# A minibinder against a DinB-like domain-containing protein from Truepera

Target sequence: MNLRDTTLRQTLEKLLRGEGAHVSLLGALEGLPPEWRTHRPPGLHSIWQLLEHVRIAQHDLLHYTVDPAWRSPEWPGGYWPENRSDLPESAWQAALEGYARDLEAFVALVRDPTCDLVAPLPHHPEHTPLRQVLLAADHTAYHAGQIVDLRRMLGDWPPKRRSRS

Starting binder: DDDDDDEVNEKLRRLVEGMSYEERLEYFISVIRWYMRVINLLIDKLEETDDKAERERYKKLIKKLWKRMYKRMRIIMGEEIASAAFKALQ

Structure prediction before any mutation:
Amino acid sequence: MNLRDTTLRQTLEKLLRGEGAHVSLLGALEGLPPEWRTHRPPGLHSIWQLLEHVRIAQHDLLHYTVDPAWRSPEWPGGYWPENRSDLPESAWQAALEGYARDLEAFVALVRDPTCDLVAPLPHHPEHTPLRQVLLAADHTAYHAGQIVDLRRMLGDWPPKRRSRS
Amino acid sequence: DDDDDDEVNEKLRRLVEGMSYEERLEYFISVIRWYMRVINLLIDKLEETDDKAERERYKKLIKKLWKRMYKRMRIIMGEEIASAAFKALQ
Repeated sequence: MNLRDTTLRQTLEKLLRGEGAHVSLLGALEGLPPEWRTHRPPGLHSIWQLLEHVRIAQHDLLHYTVDPAWRSPEWPGGYWPENRSDLPESAWQAALEGYARDLEAFVALVRDPTCDLVAPLPHHPEHTPLRQVLLAADHTAYHAGQIVDLRRMLGDWPPKRRSRS
Repeated sequence: DDDDDDEVNEKLRRLVEGMSYEERLEYFISVIRWYMRVINLLIDKLEETDDKAERERYKKLIKKLWKRMYKRMRIIMGEEIASAAFKALQ
């Protein structure tokens, strides 16, 4: 793997992890009080809905790429959870863990030198792995920004336990 | 779907016109590697499921991917080399 390919893959990994100019999804959620997870301002989604939406979308982008038998959810209803005022801690943790697991799988795909990032996918020849990676990062960053804005509206940003560096 | 593949193959024809023989051979191998990876995943799924509808679906997907791979092989290296390589994969 030459220097150009290595540089591209390392840059894509950093982007997927949110290690660019803006806070990552997990950084946007740091220190969020549980009582604010399901707060829904008029006309907006709650932070819970945004987190689970990001998880669902990233999961779909990943499996669309790596699983030739994958069936995407129906748009738009299959990509958006209902807001639940009684959201269990286990549901919140499952969304975080699912997001993190799929993120690591996407990073593994990007790191795999046998994955030709710019070649058409055999099972979806109109798309490349690169397109899928860029959409996952783009979509996650978009909604991380919405989460930060919701926390600013609540007077809850930045998190008090954030590193002082 | 077979109809979705035509635009990709047109782009491939133009791309191949600009490749050296060595570049075409490397790309030929890469295409086979990608297609065999996903075909083998579908074969594994077919062997692991008893659901009749899903088995039929996997068989159709496998058949489609074999056909799609062969079209690309012919574009990249021509009929003689593609046919010989395709037969060896069977």

Every structure and outcome here is a computational prediction, and none comes from a laboratory measurement.

## Contacts from three helices

In trial 1, D5L+K45N+R57W is predicted to reduce binding sharply relative to the starting design, the first baseline. Originally, the binder's D5 (helix 1) grazes target P125, K45 (helix 2) forms a salt bridge with target D67, and R57 (helix 3) hydrogen-bonds to the backbone of target A69. The variant cannot be placed reliably. Losing both long, basic side chains may contribute.

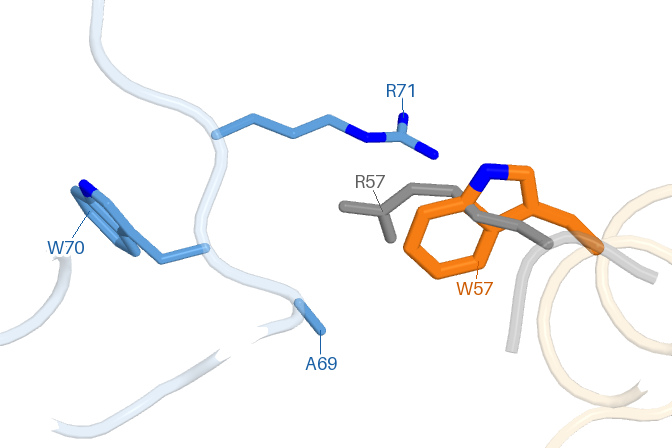
R57W beside target A69, W70 and R71, with the old side chain gray, the new one orange and target residues blue. These views use one predicted model apiece and draw its polar contacts as dashes; the text follows the consensus of the predictions, so the two can differ.

In trial 2, the D4N variant is predicted to bind far less tightly than the baseline. Binder D4, in helix 1, only brushes target P125, yet exchanging its carboxylate for an amide leaves the binding mode uncertain. So faint a contact does not explain the loss.

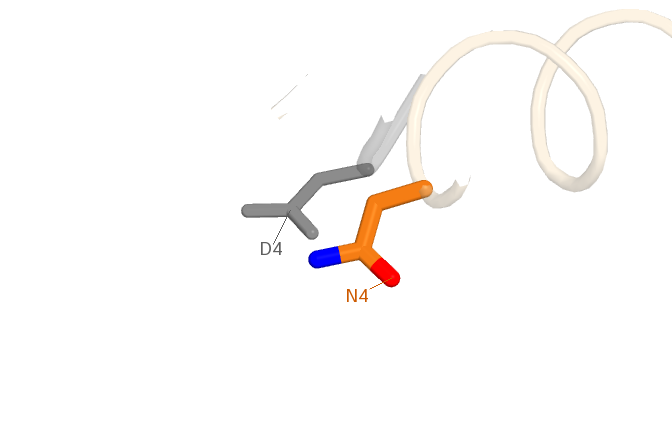
D4N laid onto the baseline pose, with no target residue near enough to draw.

Under V38H+L42F+R68I, in trial 3, computed affinity moves steeply downward. In the baseline, helix 2 presses V38 against target P68 and P122, and L42 against target P68. From helix 3, binder R68 hydrogen-bonds to the backbone of target P122 and lies against P125. No dependable arrangement emerges for the variant. Isoleucine cannot make that bond, although the two new rings could also be responsible.

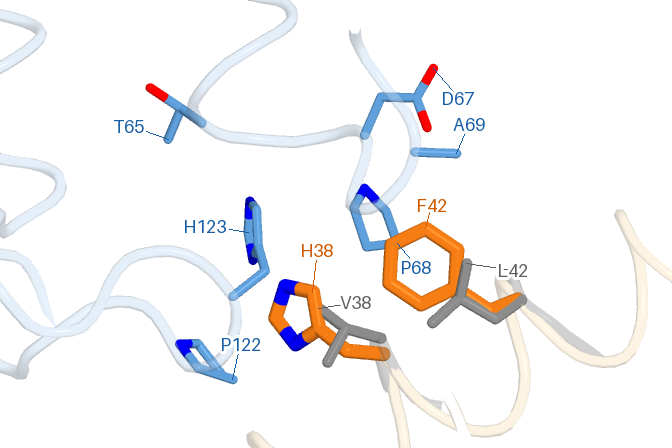
V38H and L42F laid onto the baseline pose, near target P68, A69, P122 and H123.

## Around target P68 and P122

In trial 4, W34N is predicted to boost binding, and it enters the baseline. The tryptophan in helix 2 spans target C115, P122 and P129, while asparagine keeps only P122. Binder L42 and L61 now reach target A69, though V8 leaves target P120 and R37 loses its salt bridge to target D112. Removing the bulky indole may let the helices settle differently against the loops.

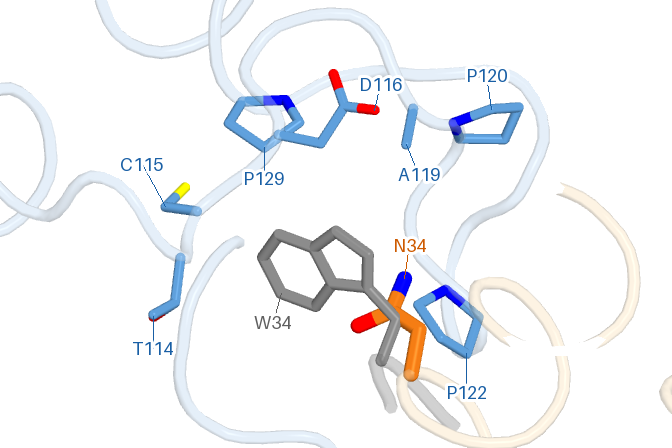
W34N among target C115, P120, P122 and P129.

In trial 5, the N34D+L42F+L61K variant is predicted to bind much less tightly than the baseline, and its position on the target is unresolved. The substitutions put a charge where binder N34 meets target P122, and alter both leucines that have just reached target A69, including L61 in helix 3. Charged groups plausibly suit these nonpolar contacts poorly.

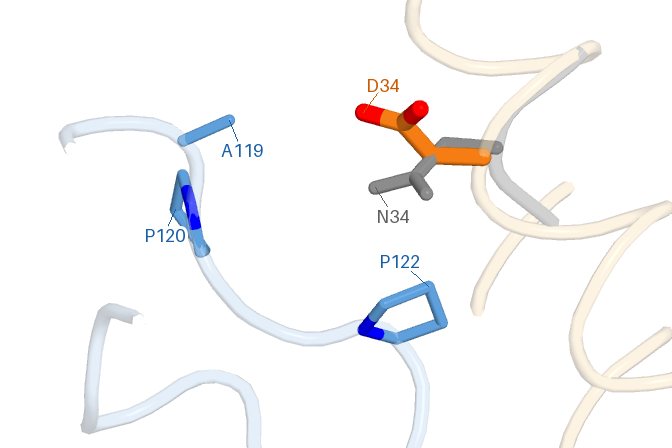
N34D laid onto the baseline pose, near target A119, P120 and P122.

Under L42F+E54Q+R68I, in trial 6, modelled affinity falls a long way, again without a trustworthy pose. Binder L42 normally covers target P68 and A69. In helix 3, glutamine cannot reproduce E54's salt bridge to target R71, nor isoleucine R68's bond to target P122. L42F recurs in several large losses, but never alone, so its share is unknown.

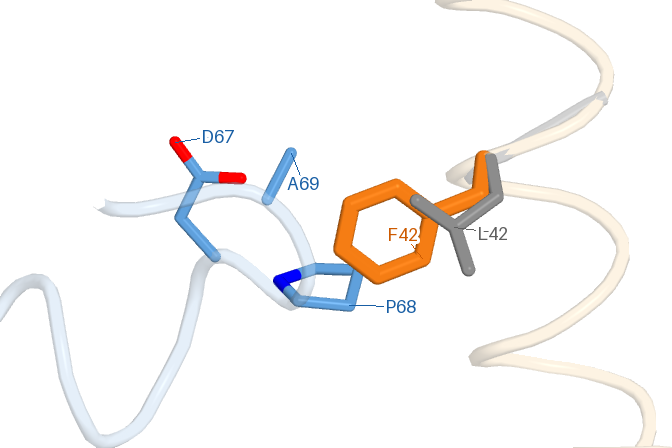
L42F laid onto the baseline pose, beside target D67, P68 and A69.

In trial 7, R68F alone is predicted to reduce binding. The binder's arginine bonds to the backbone of target P122 and rests against P125, whereas phenylalanine finds no lasting partner. Binder N34 also loses target P122, and L61 loses target A69. The position appears to need a flexible hydrogen-bond donor, which fits the isoleucine variants too.

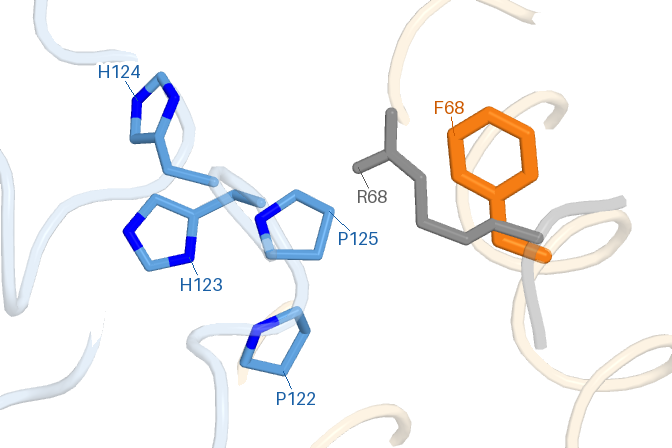
R68F beside target P122, H123, H124 and P125.

In trial 8, the N34L+L42I+R68F variant is predicted to bind far less tightly than the baseline, with no clear docking arrangement. It repeats the loss of the arginine donor and reshapes the side chains facing target P122 (binder 34) and target P68 and A69 (binder 42). The drop exceeds that of R68F alone, suggesting a further cost from one or both additions.

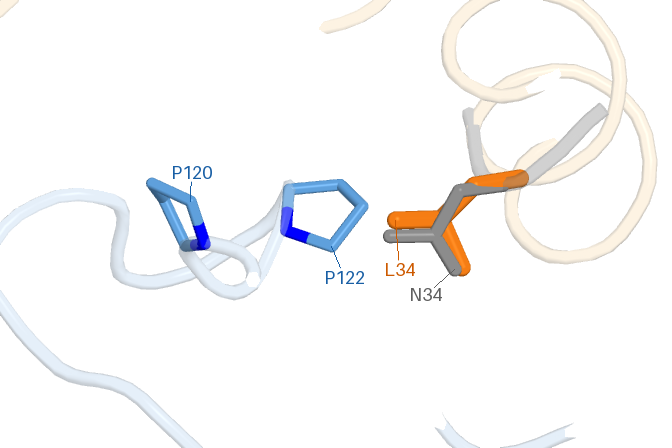
N34L laid onto the baseline pose, near target P120 and P122.

Under E7I+N34M+V38A, in trial 9, predicted affinity hardly moves, and the baseline stands. Binder position 7, in helix 1, makes no steady contact either way. M34 adds target A119 to its P122 contact, and A38 still touches target P68 and P122. Binder V8 regains target P120, while R33 and R37 reach target T114. These extra contacts bring no net advantage.

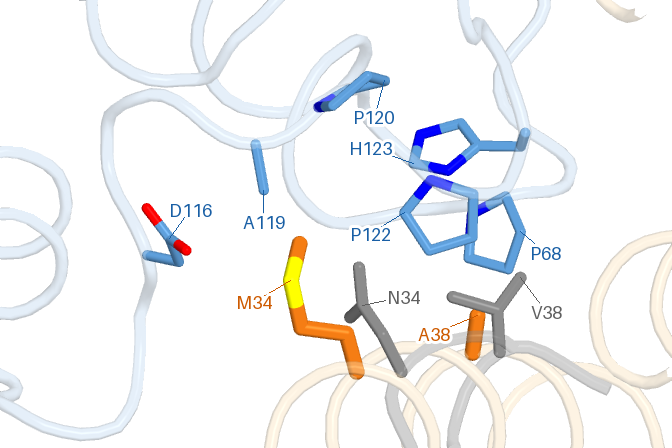
N34M and V38A near target P68, A119, P120 and P122.

In trial 10, Y35F+V38Y+L41V, all in helix 2, is predicted to boost binding, and all three are carried forward. F35 keeps the contact with target P122, and V41 keeps that with target P68. Y38 extends valine's reach from target P68 and P122 to L121 and H123. Binder R37 recovers its salt bridge to target D112, hydrogen-bonds to T114 and leans on C115. A broad aromatic ring between proline-bearing loops is an attractive explanation, although Y38 is not tested alone.

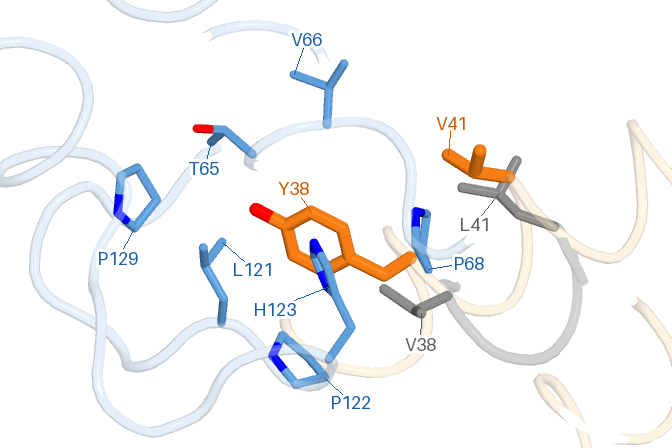
V38Y and L41V near target P68, L121, P122 and H123.

In trial 11, the N34M+F35Y+V41F variant is predicted to bind much less tightly than the baseline. Binder N34 by now hydrogen-bonds to the backbone of target P120, and methionine trades this for contact with C115 and P122. Y35 retains target P122, and F41 spreads from target P68 to D67. Binder Y38 gains a bond to the target T65 backbone but loses L121, while R37 leaves target C115 and L42 leaves target A69. Methionine was tolerated earlier, so the cost may lie in this new setting or in the added bulk at 41.

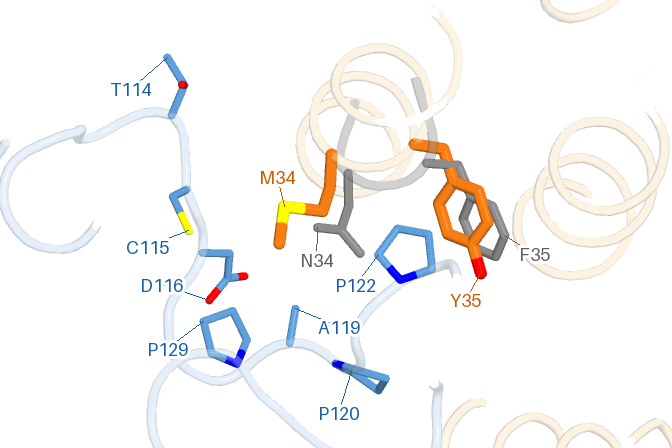
N34M and F35Y near target C115, P120 and P122.

## The rim and the neighboring loop contacts

Under D4A+D44R+K67R, in trial 12, computed affinity moves upward, and the trio joins the baseline. Binder D4 had come to lie near the similarly charged target E126. Alanine instead fits against target P125 and E126, and binder D5 settles onto P125. Binder positions 44 (helix 2) and 67 (helix 3) make no steady contact before or after. Relief of repulsion may help, but D4N also removed the charge and fared poorly in the starting design. Small size, the changed setting or the arginines may therefore matter.

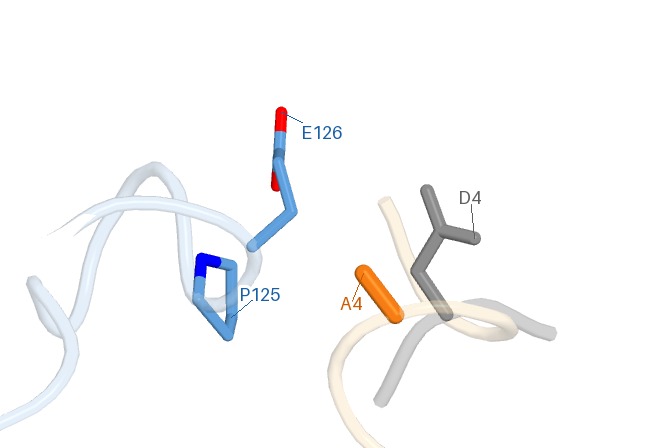
D4A beside target P125 and E126.

In trial 13, D5E+F35Q+L65I is predicted to reduce binding greatly. Binder E5 still meets target P125, and Q35 still meets target P122. In helix 3, L65 touches target P68, P122 and H123, but isoleucine misses H123. Binder N34 switches its hydrogen bond from the backbone of target P120 to that of D116. A polar amide replacing a ring, together with altered branching at 65, may loosen the fit around the proline.

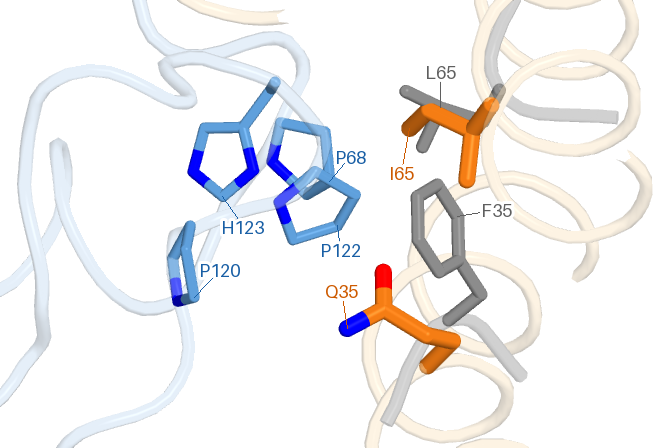
L65I and F35Q near target P68, P120, P122 and H123.

In trial 14, the K52E variant is predicted to bind about as tightly as the baseline, and is not adopted. Neither side chain at this helix 3 position engages the target, which probably explains why reversing the charge matters little. Binder D1 comes near the like-charged target E126 without evident cost.

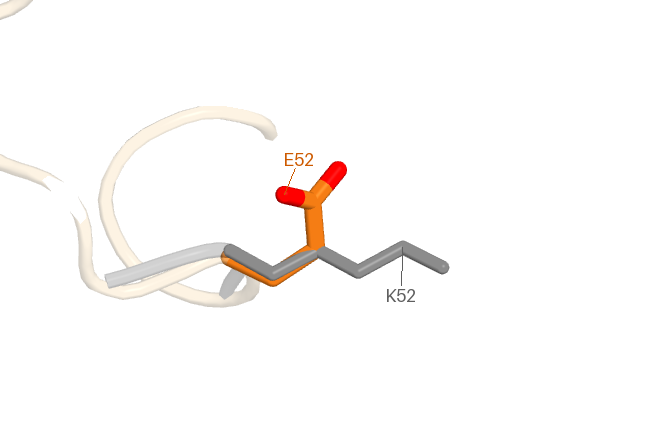
K52E, with no target residue close enough to appear.

Under V8D+Y38V+L65V, in trial 15, predicted affinity moves far downward. In helix 1, D8 keeps target P120 but gives up P125. V38 loses target L121, and V65 leaves target P68 and merely skims P122 and H123. Binder D5 loses target P125, N34 its bond to target P120, and R37 its salt bridge to target D112. Shrinking two central side chains while placing a charge against proline probably weakens the nonpolar fit.

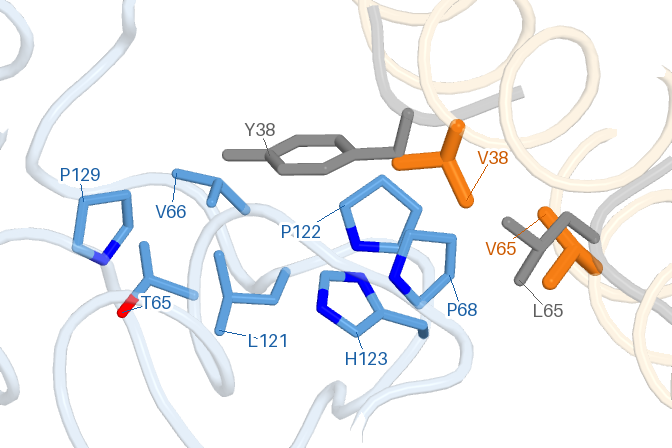
Y38V and L65V near target P68, L121, P122 and H123.

In trial 16, E54L is predicted to leave binding essentially unaltered, so the baseline keeps glutamate. The salt bridge to target R71 disappears, and leucine makes no steady contact in its place. The pair seems dispensable here, perhaps because water competes well for charges at the edge of an interface.

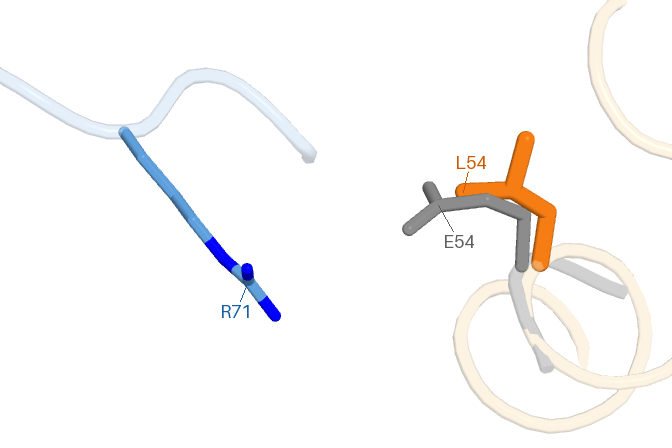
E54L beside target R71.

In trial 17, the D5Q+R57S+L65E variant is predicted to bind far less tightly than the baseline. Binder Q5 scarcely reaches target P125. S57 loses arginine's backbone bond to target A69 and its contacts with A69 and R71. E65 retains target H123 but neither proline. Binder R72 gains a bond to the target P122 backbone and V41 reaches target D67, but A4 and V8 lose contacts. Serine is probably too short, and glutamate too polar, to replace the originals.

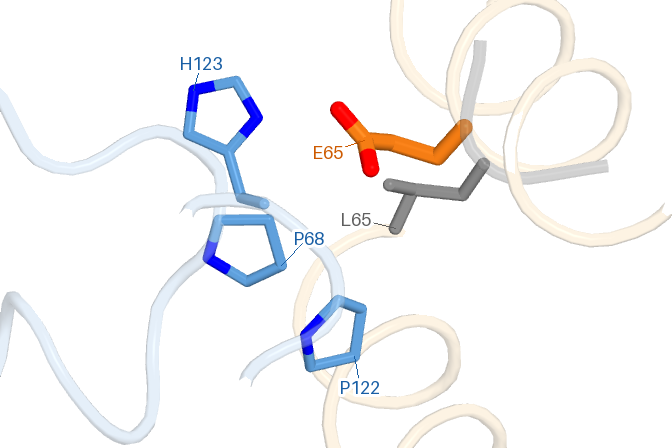
L65E near target P68, P122 and H123.

Under V8Y+F35W+R57D, in trial 18, modelled affinity drops steeply. Binder Y8 holds target P120 but not P125, and the larger W35 adds nothing beyond target P122. D57 loses target A69 and only grazes R71, while binder E54's salt bridge to R71 breaks. Although aspartate removes a like-charge pairing, arginine's reach and backbone bond may be worth more. The two larger rings could also contribute.

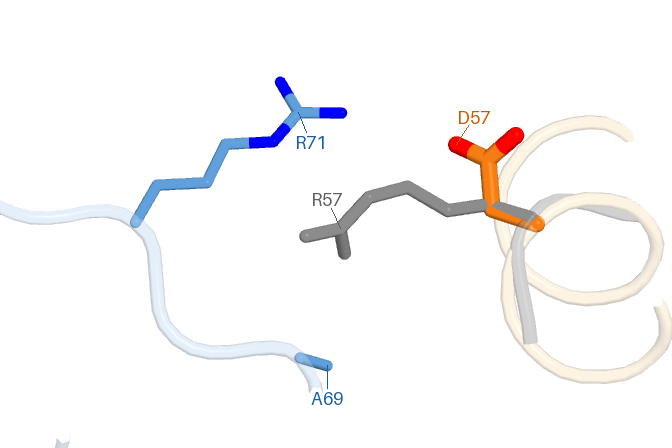
R57D beside target A69 and R71.

## What the target wants

The best design is the baseline established in trial 12, carrying D4A+W34N+Y35F+V38Y+L41V+D44R+K67R. It is predicted to bind far better than the start, through a confidently modelled interface.

Final binder: DDDADDEVNEKLRRLVEGMSYEERLEYFISVIRNFMRYINVLIRKLEETDDKAERERYKKLIKKLWRRMYKRMRIIMGEEIASAAFKALQ

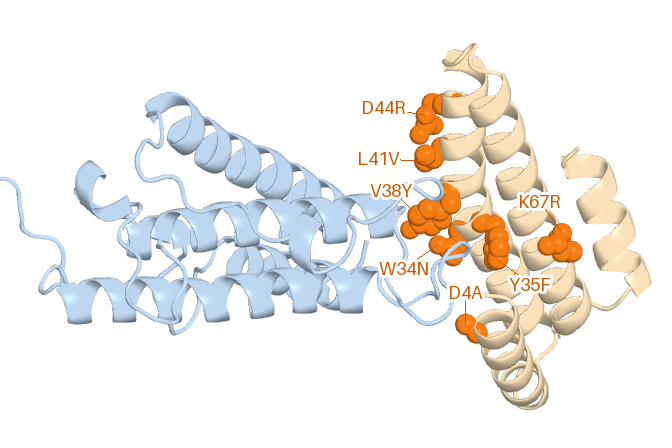
The final complex, with the target pale blue, the binder pale orange and side chains that differ from the start as orange spheres.

The predictions favor close nonpolar cover over the target's loop prolines. Binder Y38 and L65 bridge target P68, P122 and H123, with F35 on P122. Binder V41, L42, Y58 and L61 cover target P68 and A69, while the small A4 and V8 sit at target P125.

Around this core, they favor hydrogen-bond donors that reach the target backbone: binder N34 to P120, R57 to A69 and R68 to P122. Binder R37 and K45 supply positive charges for target D112 and D67. Single substitutions support asparagine over tryptophan at 34 and arginine over phenylalanine at 68, and suggest that binder 52 and 54 are tolerant.

The other preferences rest on grouped substitutions and are less certain. In the binder, the predictions argue against charges at 8 and 61, shorter or polar side chains at 65, phenylalanine at 41 or 42, and giving up the arginine at 57.